# Fitting a minibinder to a DUF4936 family protein

This site on a bacterial DUF4936 family protein poses a problem of mixed chemistry. Phenylalanine, methionine and alanine form a greasy patch, with several acidic side chains and an arginine close by. A binder has to cover the nonpolar surface while leaving those charges with either water or a suitable partner.

Target sequence: MAPASASHPCLIPLPERRDYYVWYRVASADRDTETAVRGMMARLACRSGVTGVLNRKADEPRLWMEVYVGVTDAATFERRLAQVVDEFDVEMFLDGPRRTECFLADAPVITACAVES

Starting minibinder, 77 residues: NEYTDAERREIVRRFKVALFKILLRGLQRGEDASAEGERLLAATVAATGDPELQRMIEDGFRRVVRYIAALREVMSQ

This is the structural model for those sequences.
Amino acid sequence: MAPASASHPCLIPLPERRDYYVWYRVASADRDTETAVRGMMARLACRSGVTGVLNRKADEPRLWMEVYVGVTDAATFERRLAQVVDEFDVEMFLDGPRRTECFLADAPVITACAVES
Amino acid sequence: NEYTDAERREIVRRFKVALFKILLRGLQRGEDASAEGERLLAATVAATGDPELQRMIEDGFRRVVRYIAALREVMSQ
């Protein structure tokens, strides 16, 4: 809804923001694998300014997902991600392919309901 | 010893993981595990009669060493 209060302000478009979801199965869900992946993600954060979160599927401990939200410069981020993946040879820890999906970020759902407890 | 391409890749993967764990343990303890890593490389190469597999193992060694160096840099930030 565009407010029609006192004037019609010129809206400045915001840059598109993208969320990246990267998932795969690890060969072993062990501490060393976690250290390796977190190390790669730390280097990516240094080179891209984007800090990710490493999640595990609740009912499948070897299925991991890296989540990178709010990316504004997609081309640069994608290039940096490809570079660290190649530099770190993370595939040595995987059992199968590394998959990536990119979503256009949108506003969260807003609700007036109180959370029941 | 005839190896398929898939068998070579898996042997190299297992070698890289083993080397990574050795060097990572050294990094975490503040110790230099380079000599242990080189001994693993030498033993692994000596066990192979396949020149292509040997080349792949040696490449894997260099990649893991680079990985550990990068981790060291990140951990010192």
């Amino acid at each position: 809804m565009a407010p029609a209060s006192a004037s019609h302000p010129c809206l400045i478009p915001l840059p598109e923001r993208r969320d990246y979801y990267v998932w795969y199965r690890v060969a072993s869900a062990d501490r060393d694998t976690e250290t390796a992946v977190r190390g790669m993600m730390a280097r990516l954060a240094c080179r891209s300014g984007v800090t990710g979160v490493l999640n595990r599927k609740a009912d499948e401990p070897r299925l991991w997902m890296e989540v990178y939200v709010g990316v504004t410069d997609a081309a640069t981020f994608e290039r940096r991600l490809a570079q660290v993946v190649d530099e770190f040879d993370v595939e040595m820890f995987l059992d199968g392919p590394r998959r990536t999906e990119c979503f256009l970020a949108d506003a969260p759902v807003i609700t007036a309901c109180a959370v029941e407890s | 010893n005839e190896y398929t391409d898939a068998e070579r890749r898996e042997i190299v993967r297992r070698f890289k993981v083993a080397l990574f764990k050795i060097l990572l343990r050294g990094l975490q303890r503040g110790e230099d595990a380079s000599a242990e890593g080189e001994r693993l490389l030498a033993a692994t190469v000596a066990a192979t009669g396949d020149p292509e597999l040997q080349r792949m193992i040696e490449d894997g060694f260099r990649r893991v060493v680079r990985y550990i160096a990068a981790l060291r840099e990140v951990m010192s930030q």

All structures and effects on binding here are a model's computed estimates, not measurements. The binder meets the site with helices 1 and 3. Every edit is to the binder, and each variant is compared with the parent sequence, meaning the best design so far.

## Helices 1 and 3 across the nonpolar patch

Q: Binder R13, on helix 1, lies against target M92 and hydrogen-bonds to its backbone, while binder L71, on helix 3, rests on target G39. Is R13->Y/L71->T likely to harm binding?

A: Yes, the predicted harm is large, and the model cannot place the variant reliably. Losing the arginine's hydrogen bond or the leucine's nonpolar bulk could be responsible, but the pair does not separate them.

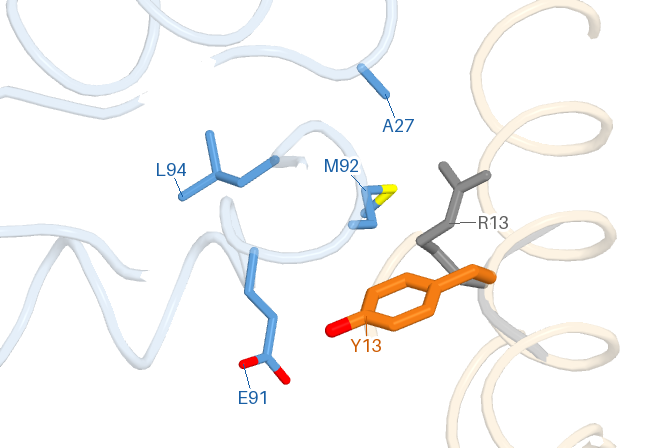
R13->Y, laid onto the parent's pose near target A27, E91, M92 and L94, with the old side chain gray, the new one orange and target residues blue. Dashes in these pictures mark polar contacts in a single prediction; the text follows the consensus of the predictions, so the two can differ.

Q: Binder L24, on helix 1, sits against target D32 and T35. Would L24->K leave binding unaffected?

A: No, predicted binding drops sharply, and no dependable bound arrangement emerges. Lysine could in principle pair with the aspartate, but that apparently cannot replace the fit of a branched, nonpolar side chain.

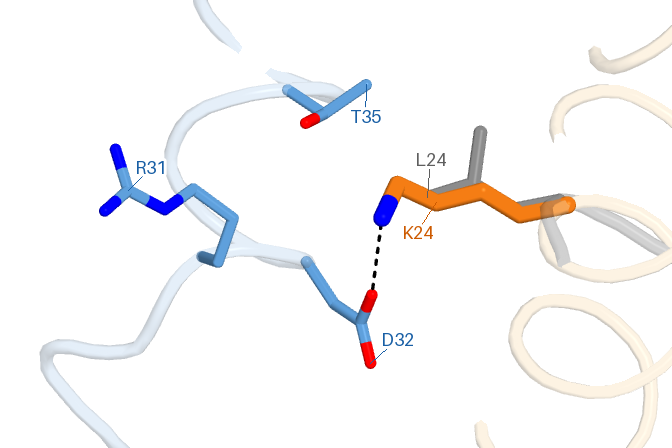
L24->K beside target R31, D32 and T35.

Q: Binder F20, on helix 1, touches target A36 and F93. Is the F20->Y version a better binder than the parent sequence?

A: No, they are predicted to be on par. Tyrosine keeps both contacts, reaches target D32 and hydrogen-bonds to the backbone of target D32 and A36. Meanwhile binder V64 leaves target M92 and binder L71 leaves target G39, so gains and losses may cancel.

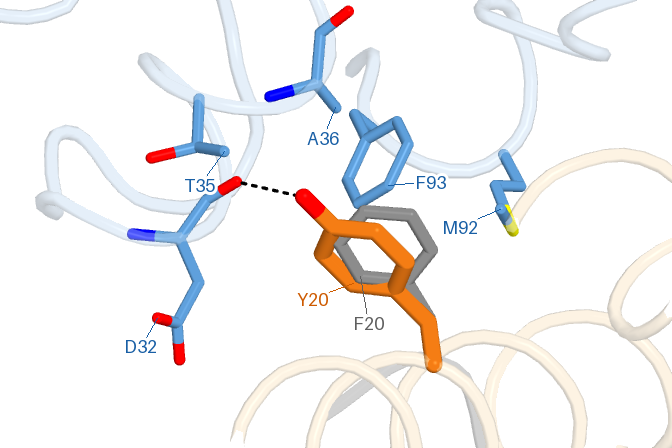
F20->Y among target D32, T35, A36, M92 and F93.

Q: Binder L71 covers target G39. Does L71->S improve binding?

A: No, modelled binding declines steeply, and the binder's position becomes uncertain. Glycine has no side chain to offer, so the binder probably has to supply the nonpolar bulk here, which a small, polar serine cannot do.

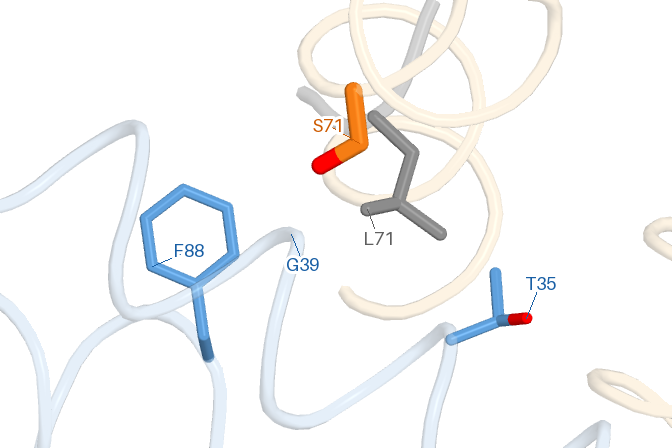
L71->S near target T35, G39 and F88.

Q: Binder L24 contacts target D32 and T35. Does L24->E damage binding?

A: It does; predicted binding suffers badly, with no convincing complex. Repulsion from target D32 may contribute, but since lysine also fails, the simpler inference is that this position needs a nonpolar side chain.

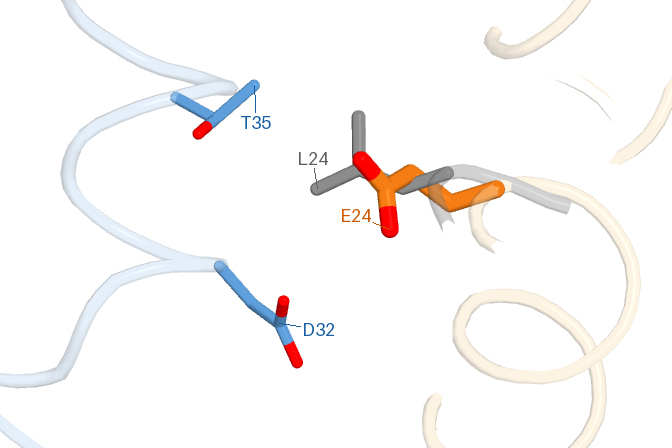
L24->E beside target D32 and T35.

## The charged borders of the site

Q: Binder K21, on helix 1, forms salt bridges with target D30 and D32 and leans on the latter. Which direction does binding move with K21->G?

A: Upward, in the prediction, and this variant becomes the parent sequence. Glycine only grazes target D32, which binder F20 now contacts. The contacts do not readily explain the gain, since the salt bridges vanish and glycine usually destabilizes helices.

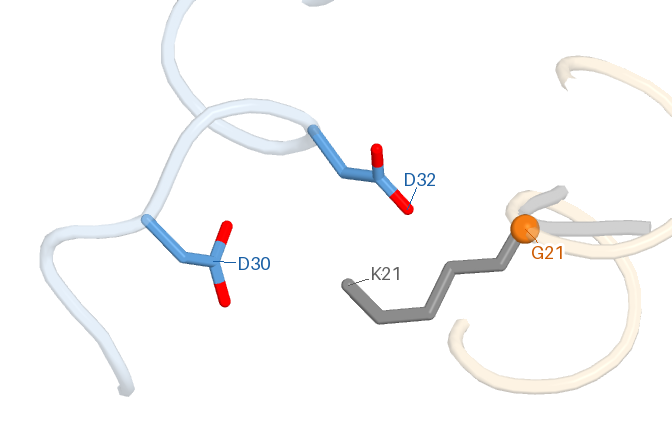
K21->G near target D30 and D32.

Q: Binder R13 lies along target M92 and hydrogen-bonds to its backbone. Is R13->F likely to be harmful?

A: Yes, it is predicted to be very harmful, and the model finds no trustworthy placement. Phenylalanine's side chain cannot donate a hydrogen bond, and a rigid ring may fit poorly here, which would also agree with the earlier tyrosine variant.

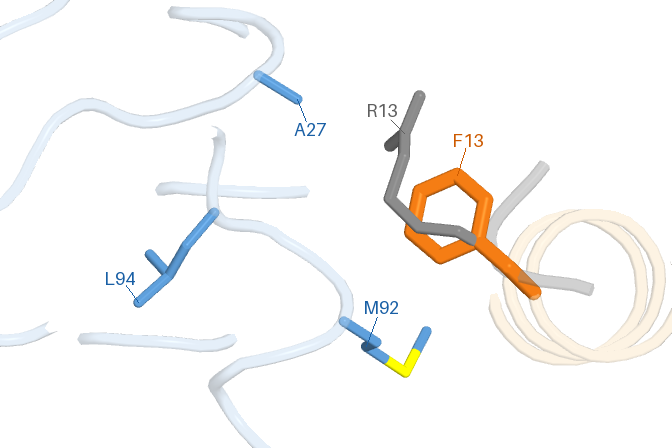
R13->F near target A27, M92 and L94.

Q: Binder K16, on helix 1, forms a salt bridge with target D89 and rests against target M92. Is it true that K16->A would leave binding unaffected?

A: No, computed binding falls a long way. Alanine hardly reaches target M92, and binder R13 loses its hydrogen bond to that residue, as binder V17 loses its contact. Lysine seems to do two jobs, pairing its charged tip with aspartate and laying its hydrocarbon stem on methionine.

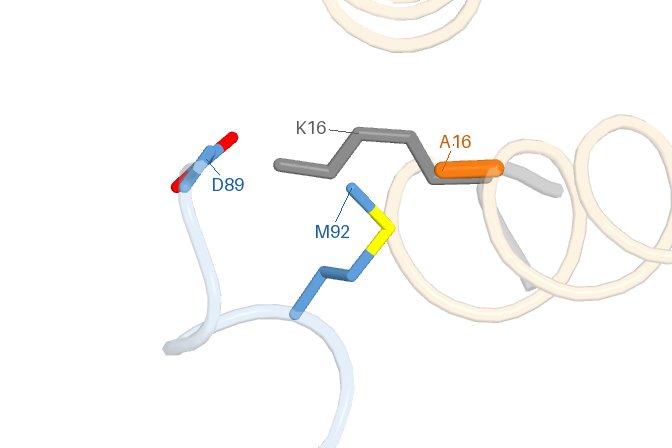
K16->A with target D89 and M92.

Q: Binder L24 meets target D32 and T35, and binder A70, on helix 3, meets target F88. Is the L24->H/A70->Q version a better binder than the parent sequence?

A: No, it is predicted to be far poorer, with no well-defined binding mode. Losing the leucine fits the earlier failures at that position, although glutamine might also crowd target F88. Neither edit can be blamed alone.

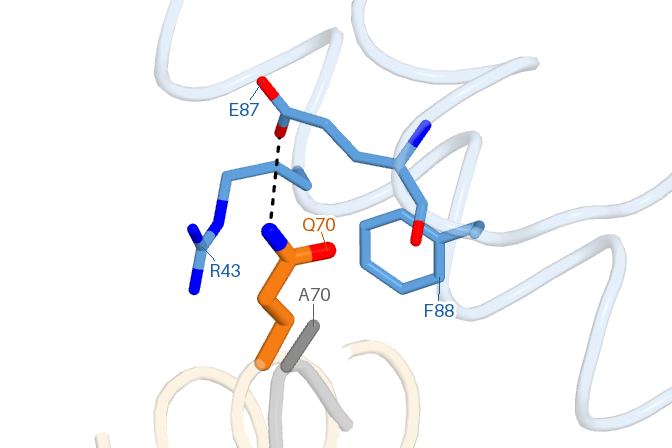
A70->Q near target R43, E87 and F88.

## The center of the interface and its neighbors

Q: Binder F20 now touches target D32, A36 and F93. Compared with the parent sequence, does F20->I improve binding?

A: Yes, predicted binding improves, and the edit is carried forward. Isoleucine settles against target M92 and F93. On helix 3, binder R66 gains a salt bridge with target D86 and binder A70 reaches target E87, while binder R13 and V17 let go of target M92. The smaller side chain may let the binder shift in favor of helix 3.

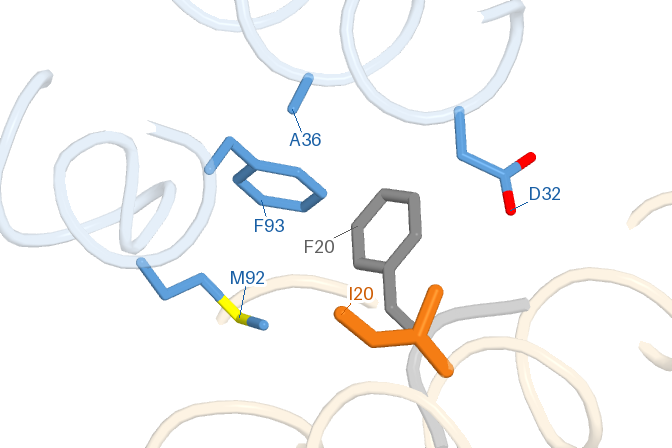
F20->I among target D32, A36, M92 and F93.

Q: Binder G21 has no lasting contact with the target. Does G21->K, which restores the lysine, damage binding?

A: It doesn't; modelled binding is stable, and the parent sequence keeps glycine. The salt bridge with target D32 returns, but binder L24 loses its contact with that aspartate. Lysine thus brings no benefit in either background, perhaps because pairing these charges barely repays the cost of taking them from water.

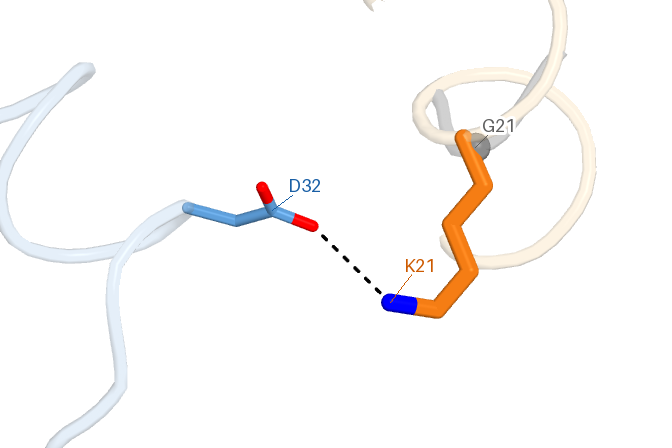
G21->K beside target D32.

Q: Binder K16 engages target D89 and M92. Binder Y67, on helix 3, touches target A36, F88 and F93 and hydrogen-bonds to the alanine's backbone. Which direction does binding move with K16->R/Y67->L?

A: Downward, by a large predicted margin. Arginine keeps the lysine's contacts, leucine keeps target F88 and F93 but loses target A36, and binder L24 gains target T35. Arginine may fit less well, or binder I20 and L67 together may leave the patch underfilled. This variant cannot distinguish the two.

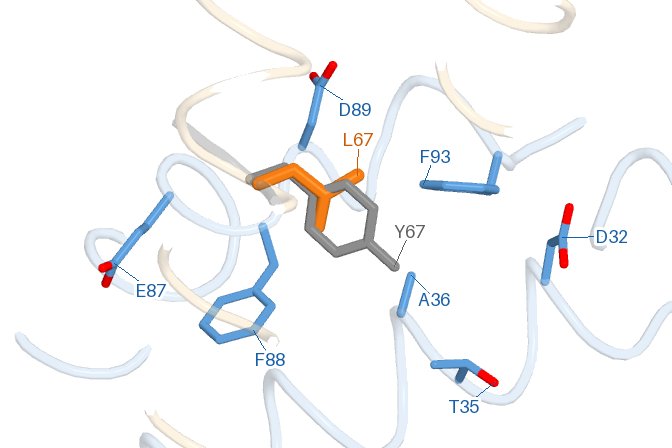
Y67->L among target D32, T35, A36, E87, F88, D89 and F93.

Q: Binder I20 rests on target M92 and F93, and binder Y67 on target A36, F88 and F93. Is I20->F/Y67->L likely to be harmful?

A: No, it is predicted to be beneficial, and both edits enter the parent sequence. Leucine again contacts target F88 and F93, while phenylalanine covers target D32, A36 and F93. Binder R13 and V64 gain target M92 and binder L24 gains target T35, though binder V74 loses target F88.

This variant differs from the earlier K21->G parent only by Y67->L, so leucine appears to beat tyrosine when binder F20 is present. Binder positions 20 and 67 may share a space best filled by one ring and one smaller aliphatic side chain.

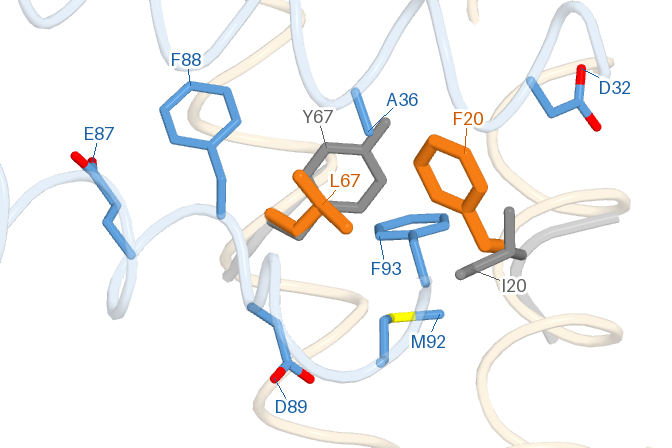
I20->F/Y67->L among target D32, A36, E87, F88, D89, M92 and F93.

## Outward along both helices

Q: Binder L71 now lies against target T35 and F88. Would L71->I leave binding unaffected?

A: Yes, predicted binding is essentially unaffected, and leucine stays. Isoleucine touches the same residues. Set beside the serine result, this suggests that nonpolar bulk matters more here than exact branching.

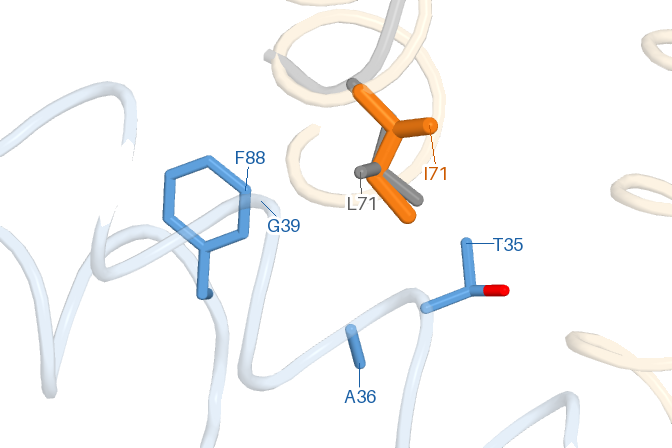
L71->I near target T35, A36, G39 and F88.

Q: Binder R13 touches target M92, and binder F20 touches target D32, A36 and F93. Is the R13->Q/F20->Y version a better binder?

A: No, the two are computed to be on par, and neither edit is kept. Glutamine hydrogen-bonds to the backbone of target M92 and L94, and tyrosine to that of target D32 and A36. Possibly offsetting this, binder L24 loses target T35 and binder E73 approaches the like charge of target E87. In this pairing, at least, binder position 13 seems not to need a charge.

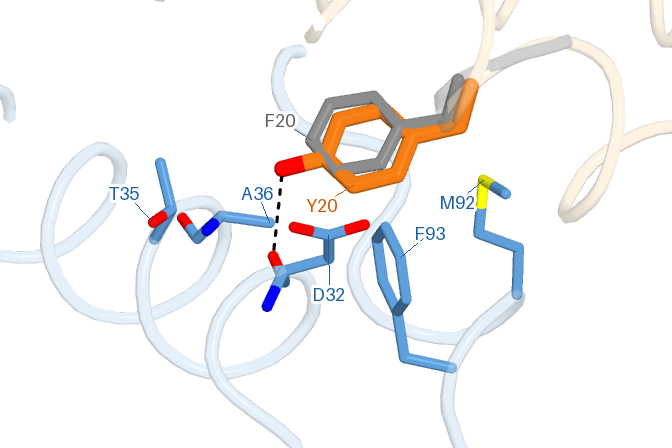
F20->Y with target D32, T35, A36, M92 and F93.

Q: Binder E58, on helix 3, makes no consistent contact with the target. Does E58->R improve binding?

A: No, expected binding is about the same, and glutamate stays. Arginine finds no steady partner either, so the position is probably too remote for a charge reversal to matter.

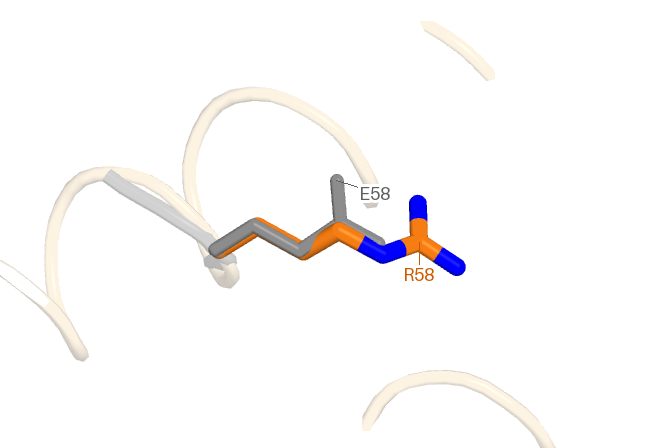
E58->R, with no target residue close enough to be drawn.

## The whole interface

The best design overall is the I20->F/Y67->L variant, whose net difference from the start is K21->G/Y67->L. It is predicted to bind far better than the start, with a confidently modelled interface.

Final sequence: NEYTDAERREIVRRFKVALFGILLRGLQRGEDASAEGERLLAATVAATGDPELQRMIEDGFRRVVRLIAALREVMSQ

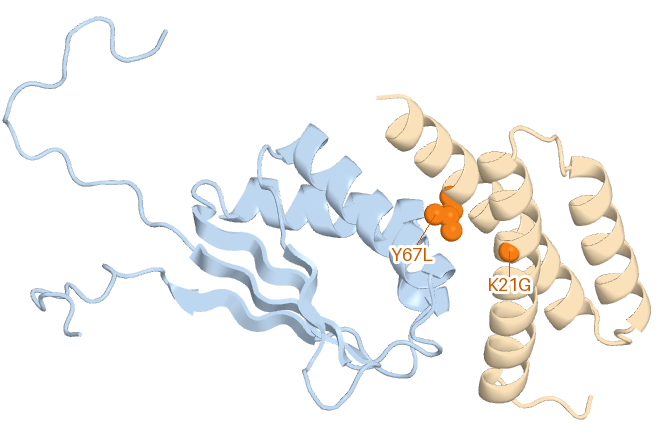
The final complex, with the target pale blue, the binder pale orange and the changes from the start, K21->G/Y67->L, as orange spheres.

The predictions favor a nonpolar core of binder F20, L24, L67 and L71, spread over target T35, A36, F88 and F93. Binder positions 20 and 67 are best chosen together, with phenylalanine and leucine the leading pair. Binder position 24 favors leucine, and 71 accepts leucine or isoleucine.

Around that core, they favor binder K16 against target D89 and M92, and a flexible hydrogen-bond donor at binder position 13. Binder R25, R63 and R66 also pair with the target's aspartates, and binder E73 with target R43, though no variant tests these. A salt bridge from binder position 21 appears dispensable.

The predictions argue against an aromatic ring at binder position 13, alanine at 16, either charge at 24 and a small polar side chain at 71.